# Shaping a Nanobody Against a MarR-Type Protein

A glutamate on a helix presents its negative charge to the nanobody, flanked by small polar residues. Elsewhere in the site lie several lysines and a patch built from leucine, glycine and tyrosine. This surface belongs to our target, a bacterial HTH marR-type domain-containing protein.

Target sequence: MCRRLERLFGDRIQSHLSTLGYDDVPAAAVSLLPLLEGKGVRPVTLANKLKISKQAVQQSLKPLETSKYVETVPDPTDGRGKLVKLTESGDTLLKTMHKVKQSVQDELRSQIGKKTFKKMEESLNEIEAILDPGIHD

Starting nanobody: QVQLVESGGGLVQAGGSLRLSCAASGIIFRLAVMAWYRQDPGKQRALVARIMKSGDAYYDDSVKGRFTISRDNAKNTVHLQMNSLKPEDTAVYYCNALDVERTEAYWGQGTQVTVSS

The predicted pose of the binder on its target:
Amino acid sequence: MCRRLERLFGDRIQSHLSTLGYDDVPAAAVSLLPLLEGKGVRPVTLANKLKISKQAVQQSLKPLETSKYVETVPDPTDGRGKLVKLTESGDTLLKTMHKVKQSVQDELRSQIGKKTFKKMEESLNEIEAILDPGIHD
Amino acid sequence: QVQLVESGGGLVQAGGSLRLSCAASGIIFRLAVMAWYRQDPGKQRALVARIMKSGDAYYDDSVKGRFTISRDNAKNTVHLQMNSLKPEDTAVYYCNALDVERTEAYWGQGTQVTVSS
């Protein structure tokens, strides 16, 4: 059920993004763009946060670079290092995705009621805490 | 009420130039992300160029170096200067405005560009 709801939620968000002109959003945008909000980030830092290899991070970044949502620049504090950062287009996409997510949640809240929606959120937070106690500490 | 009105399309010989214009009303133009899309018969629309609020522009690879998108926030217009036109550039061109804060997009009715060989 949770995996199916996640898919349905994502499909609704993608449908909204398409109506806004975003037909080509790479799947990696959901997980990677929020990590780049603010200043640039080293690929190894992304790999550590996502708990994947540096090579897997580079594979996920490639479609985002191709679509011009991110760019790689030299790290000014490390002559051989590189930073990944949002372009203005990437920042706009991230903000748009946040707004679309809020809009979908507002629609659901209006249909099932504020109290029911809040109770659902509280229950999901409790379940997450049970299933991932390692983040707690 | 939001309106986007395209103009400047027409018939031109290969190697020629056209300048498309889009006049916007009913939006806060300086805050909108503006774009041009093209649509071939029976196909989905495709991004040609996008211009951000800052004026930074992004282009499809097939038009880079030949097309220039620009915006005039004082006149609420966006333009597409189309140089070195090829028969493959033949399509209906649509103006698009994205209002991120309202999560809304607006589209013009389109203007035909035809490039003869």

Every structure and binding effect here is computed, and none is measured in a laboratory. Numbering is sequential along each chain, and all substitutions are in the nanobody.

## 1. T103→N

What happens when T103→N puts an amide into CDR3? Predicted affinity falls. The threonine rests against target V100, whereas the mutant cannot be placed reliably. Losing threonine's methyl group may matter beside that nonpolar neighbour. The start remains the working design.

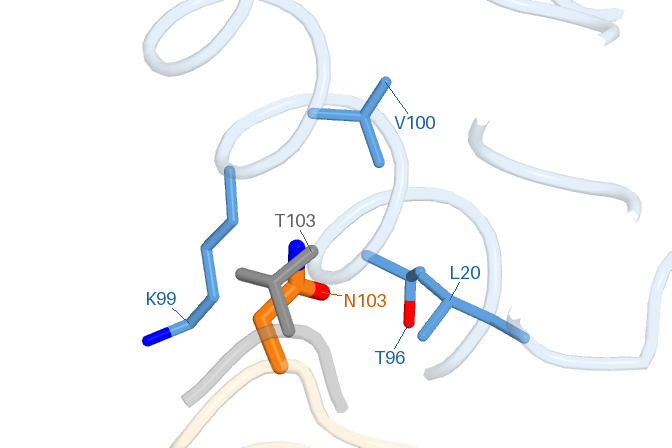
T103→N near target L20, T96, K99 and V100, with the old side chain gray, the new one orange and target residues blue. Here and below, any dashes link polar atoms that lie close in one sampled model; the discussion ignores those that don't recur across predictions.

## 2. D56→R

How does a charge reversal in CDR2, D56→R, fare? Predicted affinity rises, and this becomes the working design. Aspartate sits close to the similarly charged target E88. Arginine only grazes it, so relief of repulsion is the likely benefit.

Nanobody R45 also gains contact with target D23, while nanobody Y58 reaches target T87 and hydrogen-bonds to the E88 backbone. Nanobody S54 loses its backbone hydrogen bond to E88.

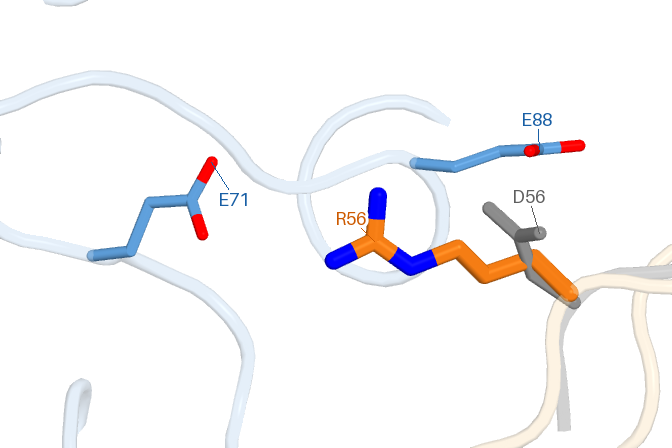
D56→R beside target E71 and E88.

## 3. A32→L and T103→V

What do A32→L in CDR1 and T103→V in CDR3 do together? The mutant is superior by the score, and both carry forward. Position 32 has no lasting target contact before or after. In the working design, T103 lies against target K99, and valine does likewise. It may better suit lysine's hydrocarbon stem, but neither substitution can be credited alone.

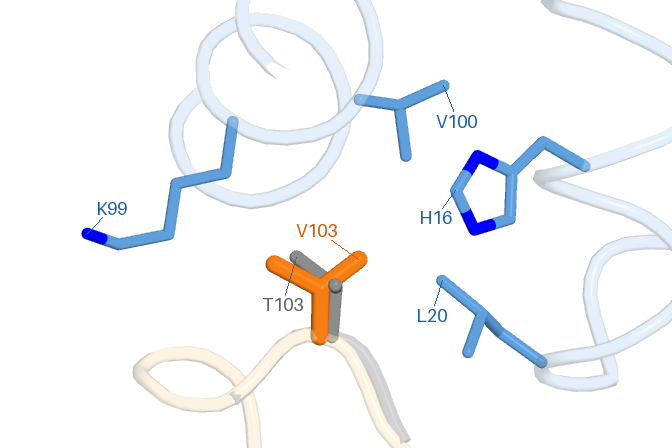
T103→V among target H16, L20, K99 and V100.

## 4. V33→L, S54→N and R56→K

Where do the conservative substitutions V33→L, S54→N and R56→K take us? Predicted affinity falls sharply, so none is kept. In CDR1, leucine presses on target T92, which valine only brushes. In CDR2, position 54 still hydrogen-bonds to target E88, and position 56 still skims it. These contacts do not explain the loss.

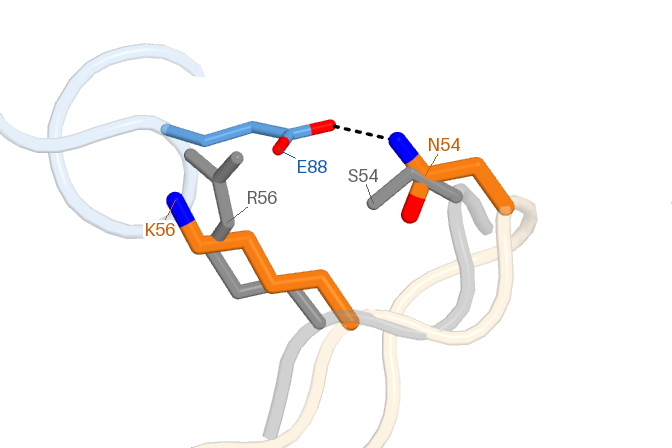
S54→N and R56→K around target E88.

## 5. S54→N and A105→F

What if S54→N is paired with A105→F in CDR3? The result is far inferior by the score. Serine bonds to target E88 and alanine nestles against target L20, but the mutant has no dependable binding arrangement. A phenyl ring may be too bulky here, although the asparagine could also be responsible.

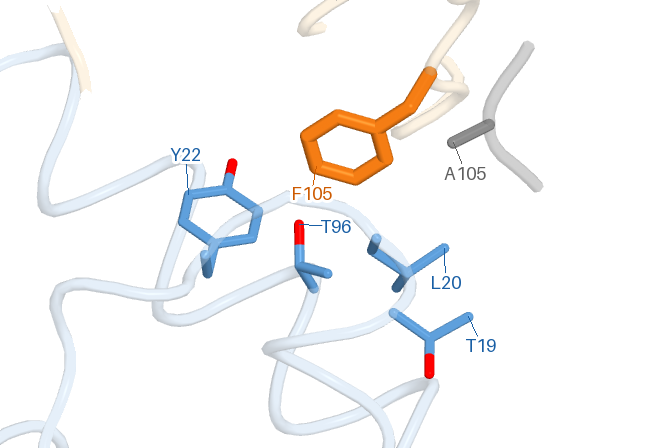
A105→F with target T19, L20, Y22 and T96.

## 6. R56→D and Y59→W

Which way do R56→D and Y59→W, both in CDR2, move the prediction? Predicted affinity falls, and the working design stands. Position 59 goes from a glancing contact with target K68 to a backbone hydrogen bond. However, aspartate again places negative charge near target E88, a plausible cause given the second mutant.

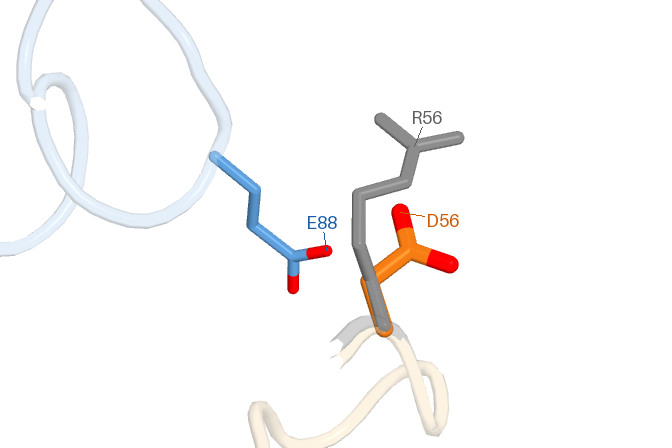
R56→D next to target E88.

## 7. V100→P and E104→Q

How does CDR3 respond to V100→P and E104→Q? Predicted affinity falls steeply. Valine leans on target K95 and K99, whereas proline meets target T92 instead. Position 104 remains at the fringe of target L20, which nanobody V103 now contacts. Proline's constrained backbone may reshape the loop, though the lost charge could matter too.

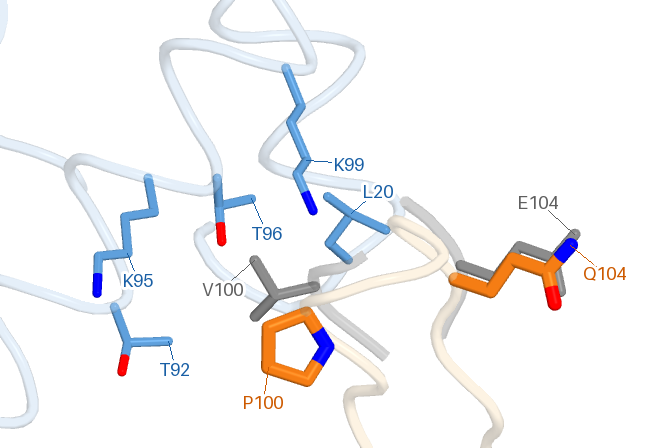
V100→P and E104→Q with target L20, T92, K95, T96 and K99.

## 8. R56→N, Y59→N and V100→A

What would you expect from R56→N, Y59→N and V100→A? Predicted affinity is about level, and the working design stays. N56 hydrogen-bonds to target E88, while position 59 still brushes target K68. Alanine trades valine's packing against target K95 and K99 for faint contacts with T92, T96 and K99.

Meanwhile, nanobody E101 gains a backbone hydrogen bond to target K99, and nanobody V103 reaches target L20. Gains and losses may cancel.

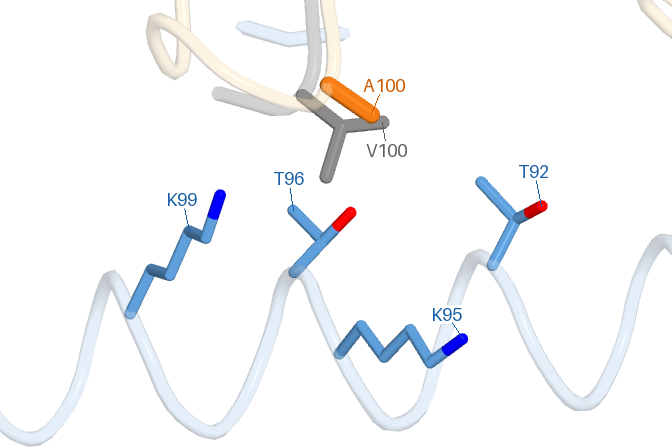
V100→A facing target T92, K95, T96 and K99.

## 9. Y58→T, L98→P and E101→Q

What follows from Y58→T in CDR2 with L98→P and E101→Q in CDR3? This mutant is far inferior by the score and yields no trustworthy complex.

In the working design, the tyrosine covers target K68, T87 and S89 and bonds to the E88 backbone. The leucine lies on target L20 and Y22, and the glutamate forms a salt bridge with target K99. Any of the three could be costly to replace.

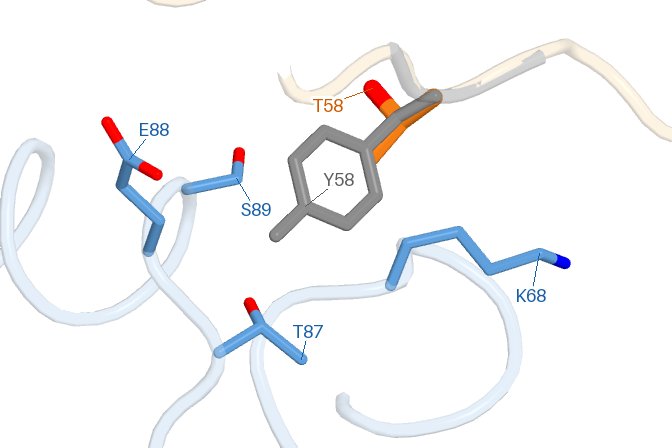
Y58→T laid onto the earlier design's pose, with target K68, T87, E88 and S89.

## 10. R50→K and A105→H

How about R50→K in CDR2 with A105→H? Predicted affinity falls a long way, and the mutant's placement is uncertain. Arginine lightly touches target Y22, Y69 and S89, while alanine sits against target L20. Histidine may crowd that spot, or lysine may be a poor substitute for arginine's flat, branched tip.

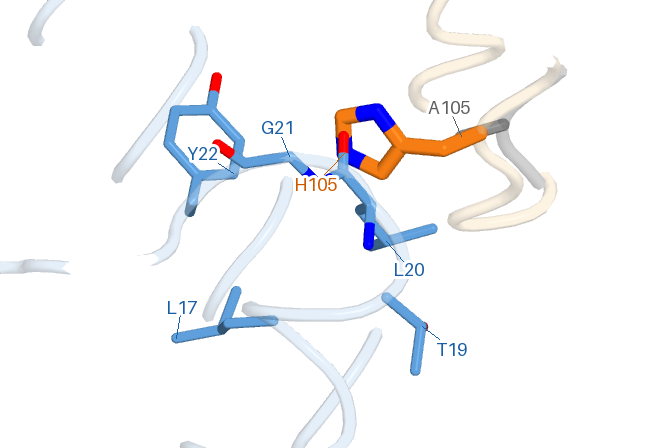
A105→H overlaid on the earlier design's pose, near target L17, T19, L20, G21 and Y22.

## 11. R50→K, Y58→A and E101→F

And if R50→K comes with Y58→A and E101→F? By the score, the mutant is greatly inferior, with no reliable fit to the target. Alanine lacks the ring that spans target K68, T87 and S89, and phenylalanine cannot form a salt bridge with target K99. Their effects cannot be separated from that of changing R50.

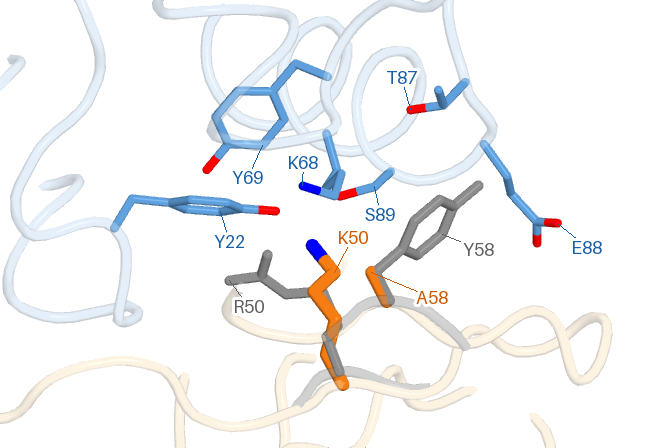
R50→K and Y58→A placed on the earlier design's pose, with target Y22, K68, Y69, T87, E88 and S89.

## 12. R50→G, S54→N and Y59→S

What comes of remodelling CDR2 with R50→G, S54→N and Y59→S? Predicted affinity falls heavily. Originally, the serine bonds to target E88, while the arginine and tyrosine make only light contacts. With no credible arrangement for the mutant, the cause stays open.

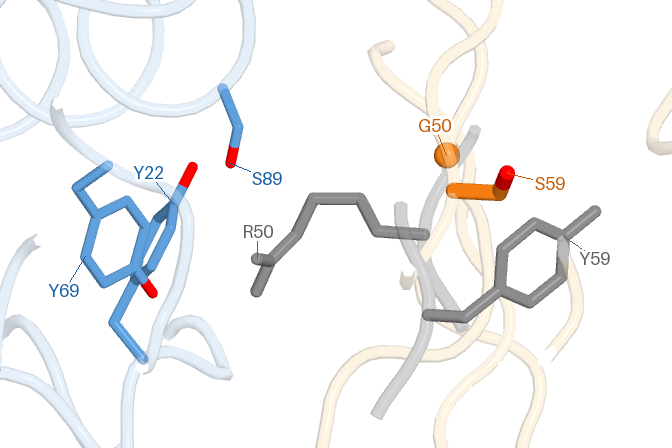
R50→G and Y59→S with target Y22, Y69 and S89.

## 13. R50→L

What does R50→L do on its own? Predicted affinity falls sharply. Of arginine's light contacts with target Y22, Y69 and S89, leucine retains only the last. So small a contact change hardly explains the drop, but arginine's reach, shape or charge apparently matters. Its loss may also contribute in the three preceding mutants.

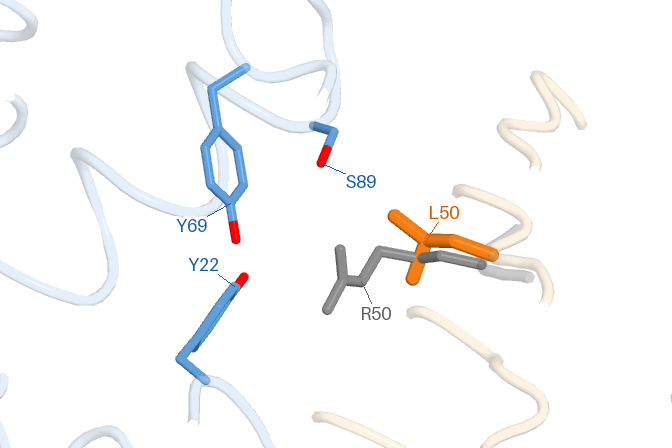
R50→L beside target Y22, Y69 and S89.

## 14. M34→L, Y59→G and E104→V

How do M34→L, Y59→G and E104→V, one in each CDR, compare? Predicted affinity rises, and all three enter the working design. Position 34 still makes no steady target contact, while 59 and 104 still only graze target K68 and L20, respectively. Nanobody V100 even loses its packing against target K99. The contacts leave this gain unexplained.

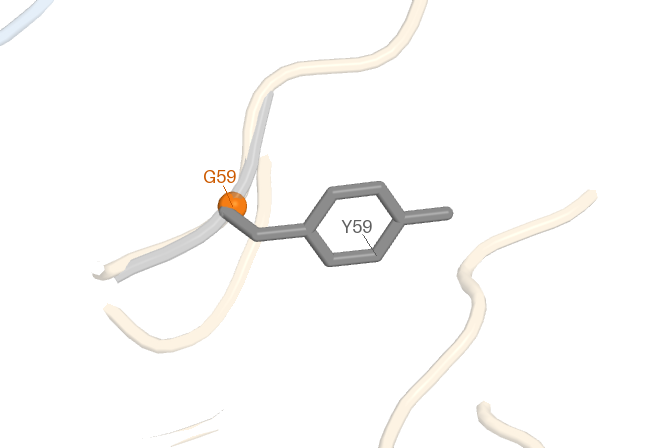
Y59→G, with no target residue near enough to draw.

## 15. R56→T, N96→I and V100→T

What is the effect of R56→T with N96→I and V100→T in CDR3? The mutant is far inferior by the score and is dropped. Arginine skims target E71 and E88, whereas T56 hydrogen-bonds to E88. Position 96 stays marginal to target L20, which nanobody V103 now contacts. Position 100 exchanges packing on target K95 for a backbone hydrogen bond to target K99. Lost packing may contribute, but added hydrogen bonds clearly do not guarantee a better prediction.

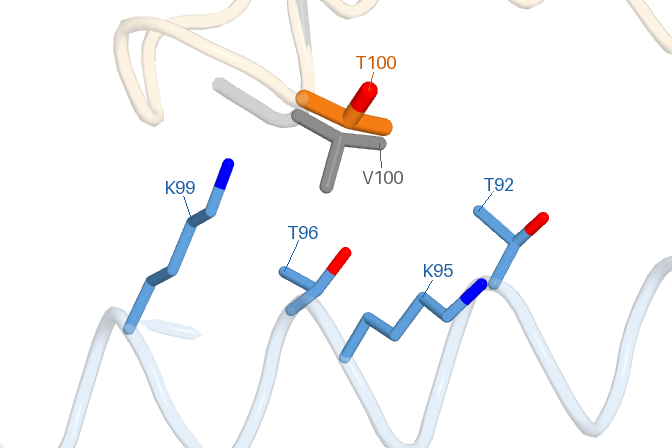
V100→T near target T92, K95, T96 and K99.

## What the target wants

The best design is mutant 14, far superior to the start by the score and with a confidently modelled interface. It carries A32→L, M34→L, D56→R, Y59→G, T103→V and E104→V.

Final nanobody: QVQLVESGGGLVQAGGSLRLSCAASGIIFRLLVLAWYRQDPGKQRALVARIMKSGRAYGDDSVKGRFTISRDNAKNTVHLQMNSLKPEDTAVYYCNALDVERVVAYWGQGTQVTVSS

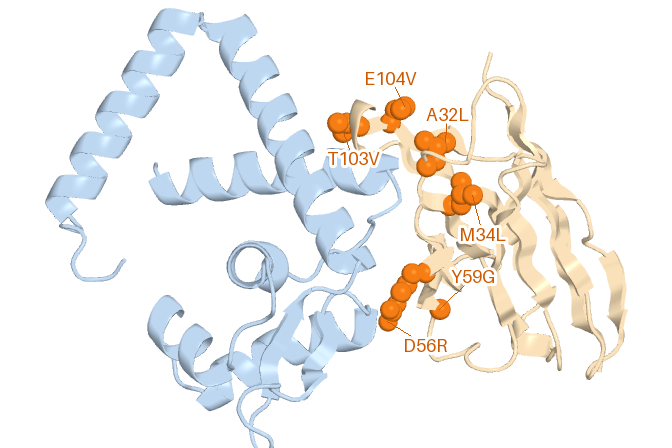
The whole final complex, with the target pale blue, the nanobody pale orange and side chains that differ from the start as orange spheres.

Around target L20, G21 and Y22, the predictions favor nonpolar and aromatic cover from nanobody L98, a small A105, and framework Y37 and W107. They strongly favor keeping nanobody R50, which finally rests on target Y22.

Around target E88, the favored design uses nanobody M52 for packing, S54 for a hydrogen bond and Y58 for both. Nanobody V100 and V103 lie against target K95 and K99, respectively. Salt bridges join nanobody R45, D61 and E101 to target D23, K68 and K99, in that order.

The predictions argue most directly against aspartate at 56, leucine at 50 and asparagine at 103. Asparagine at 54, rings at 105 and proline at 98 or 100 also look risky, though each appears only alongside other substitutions.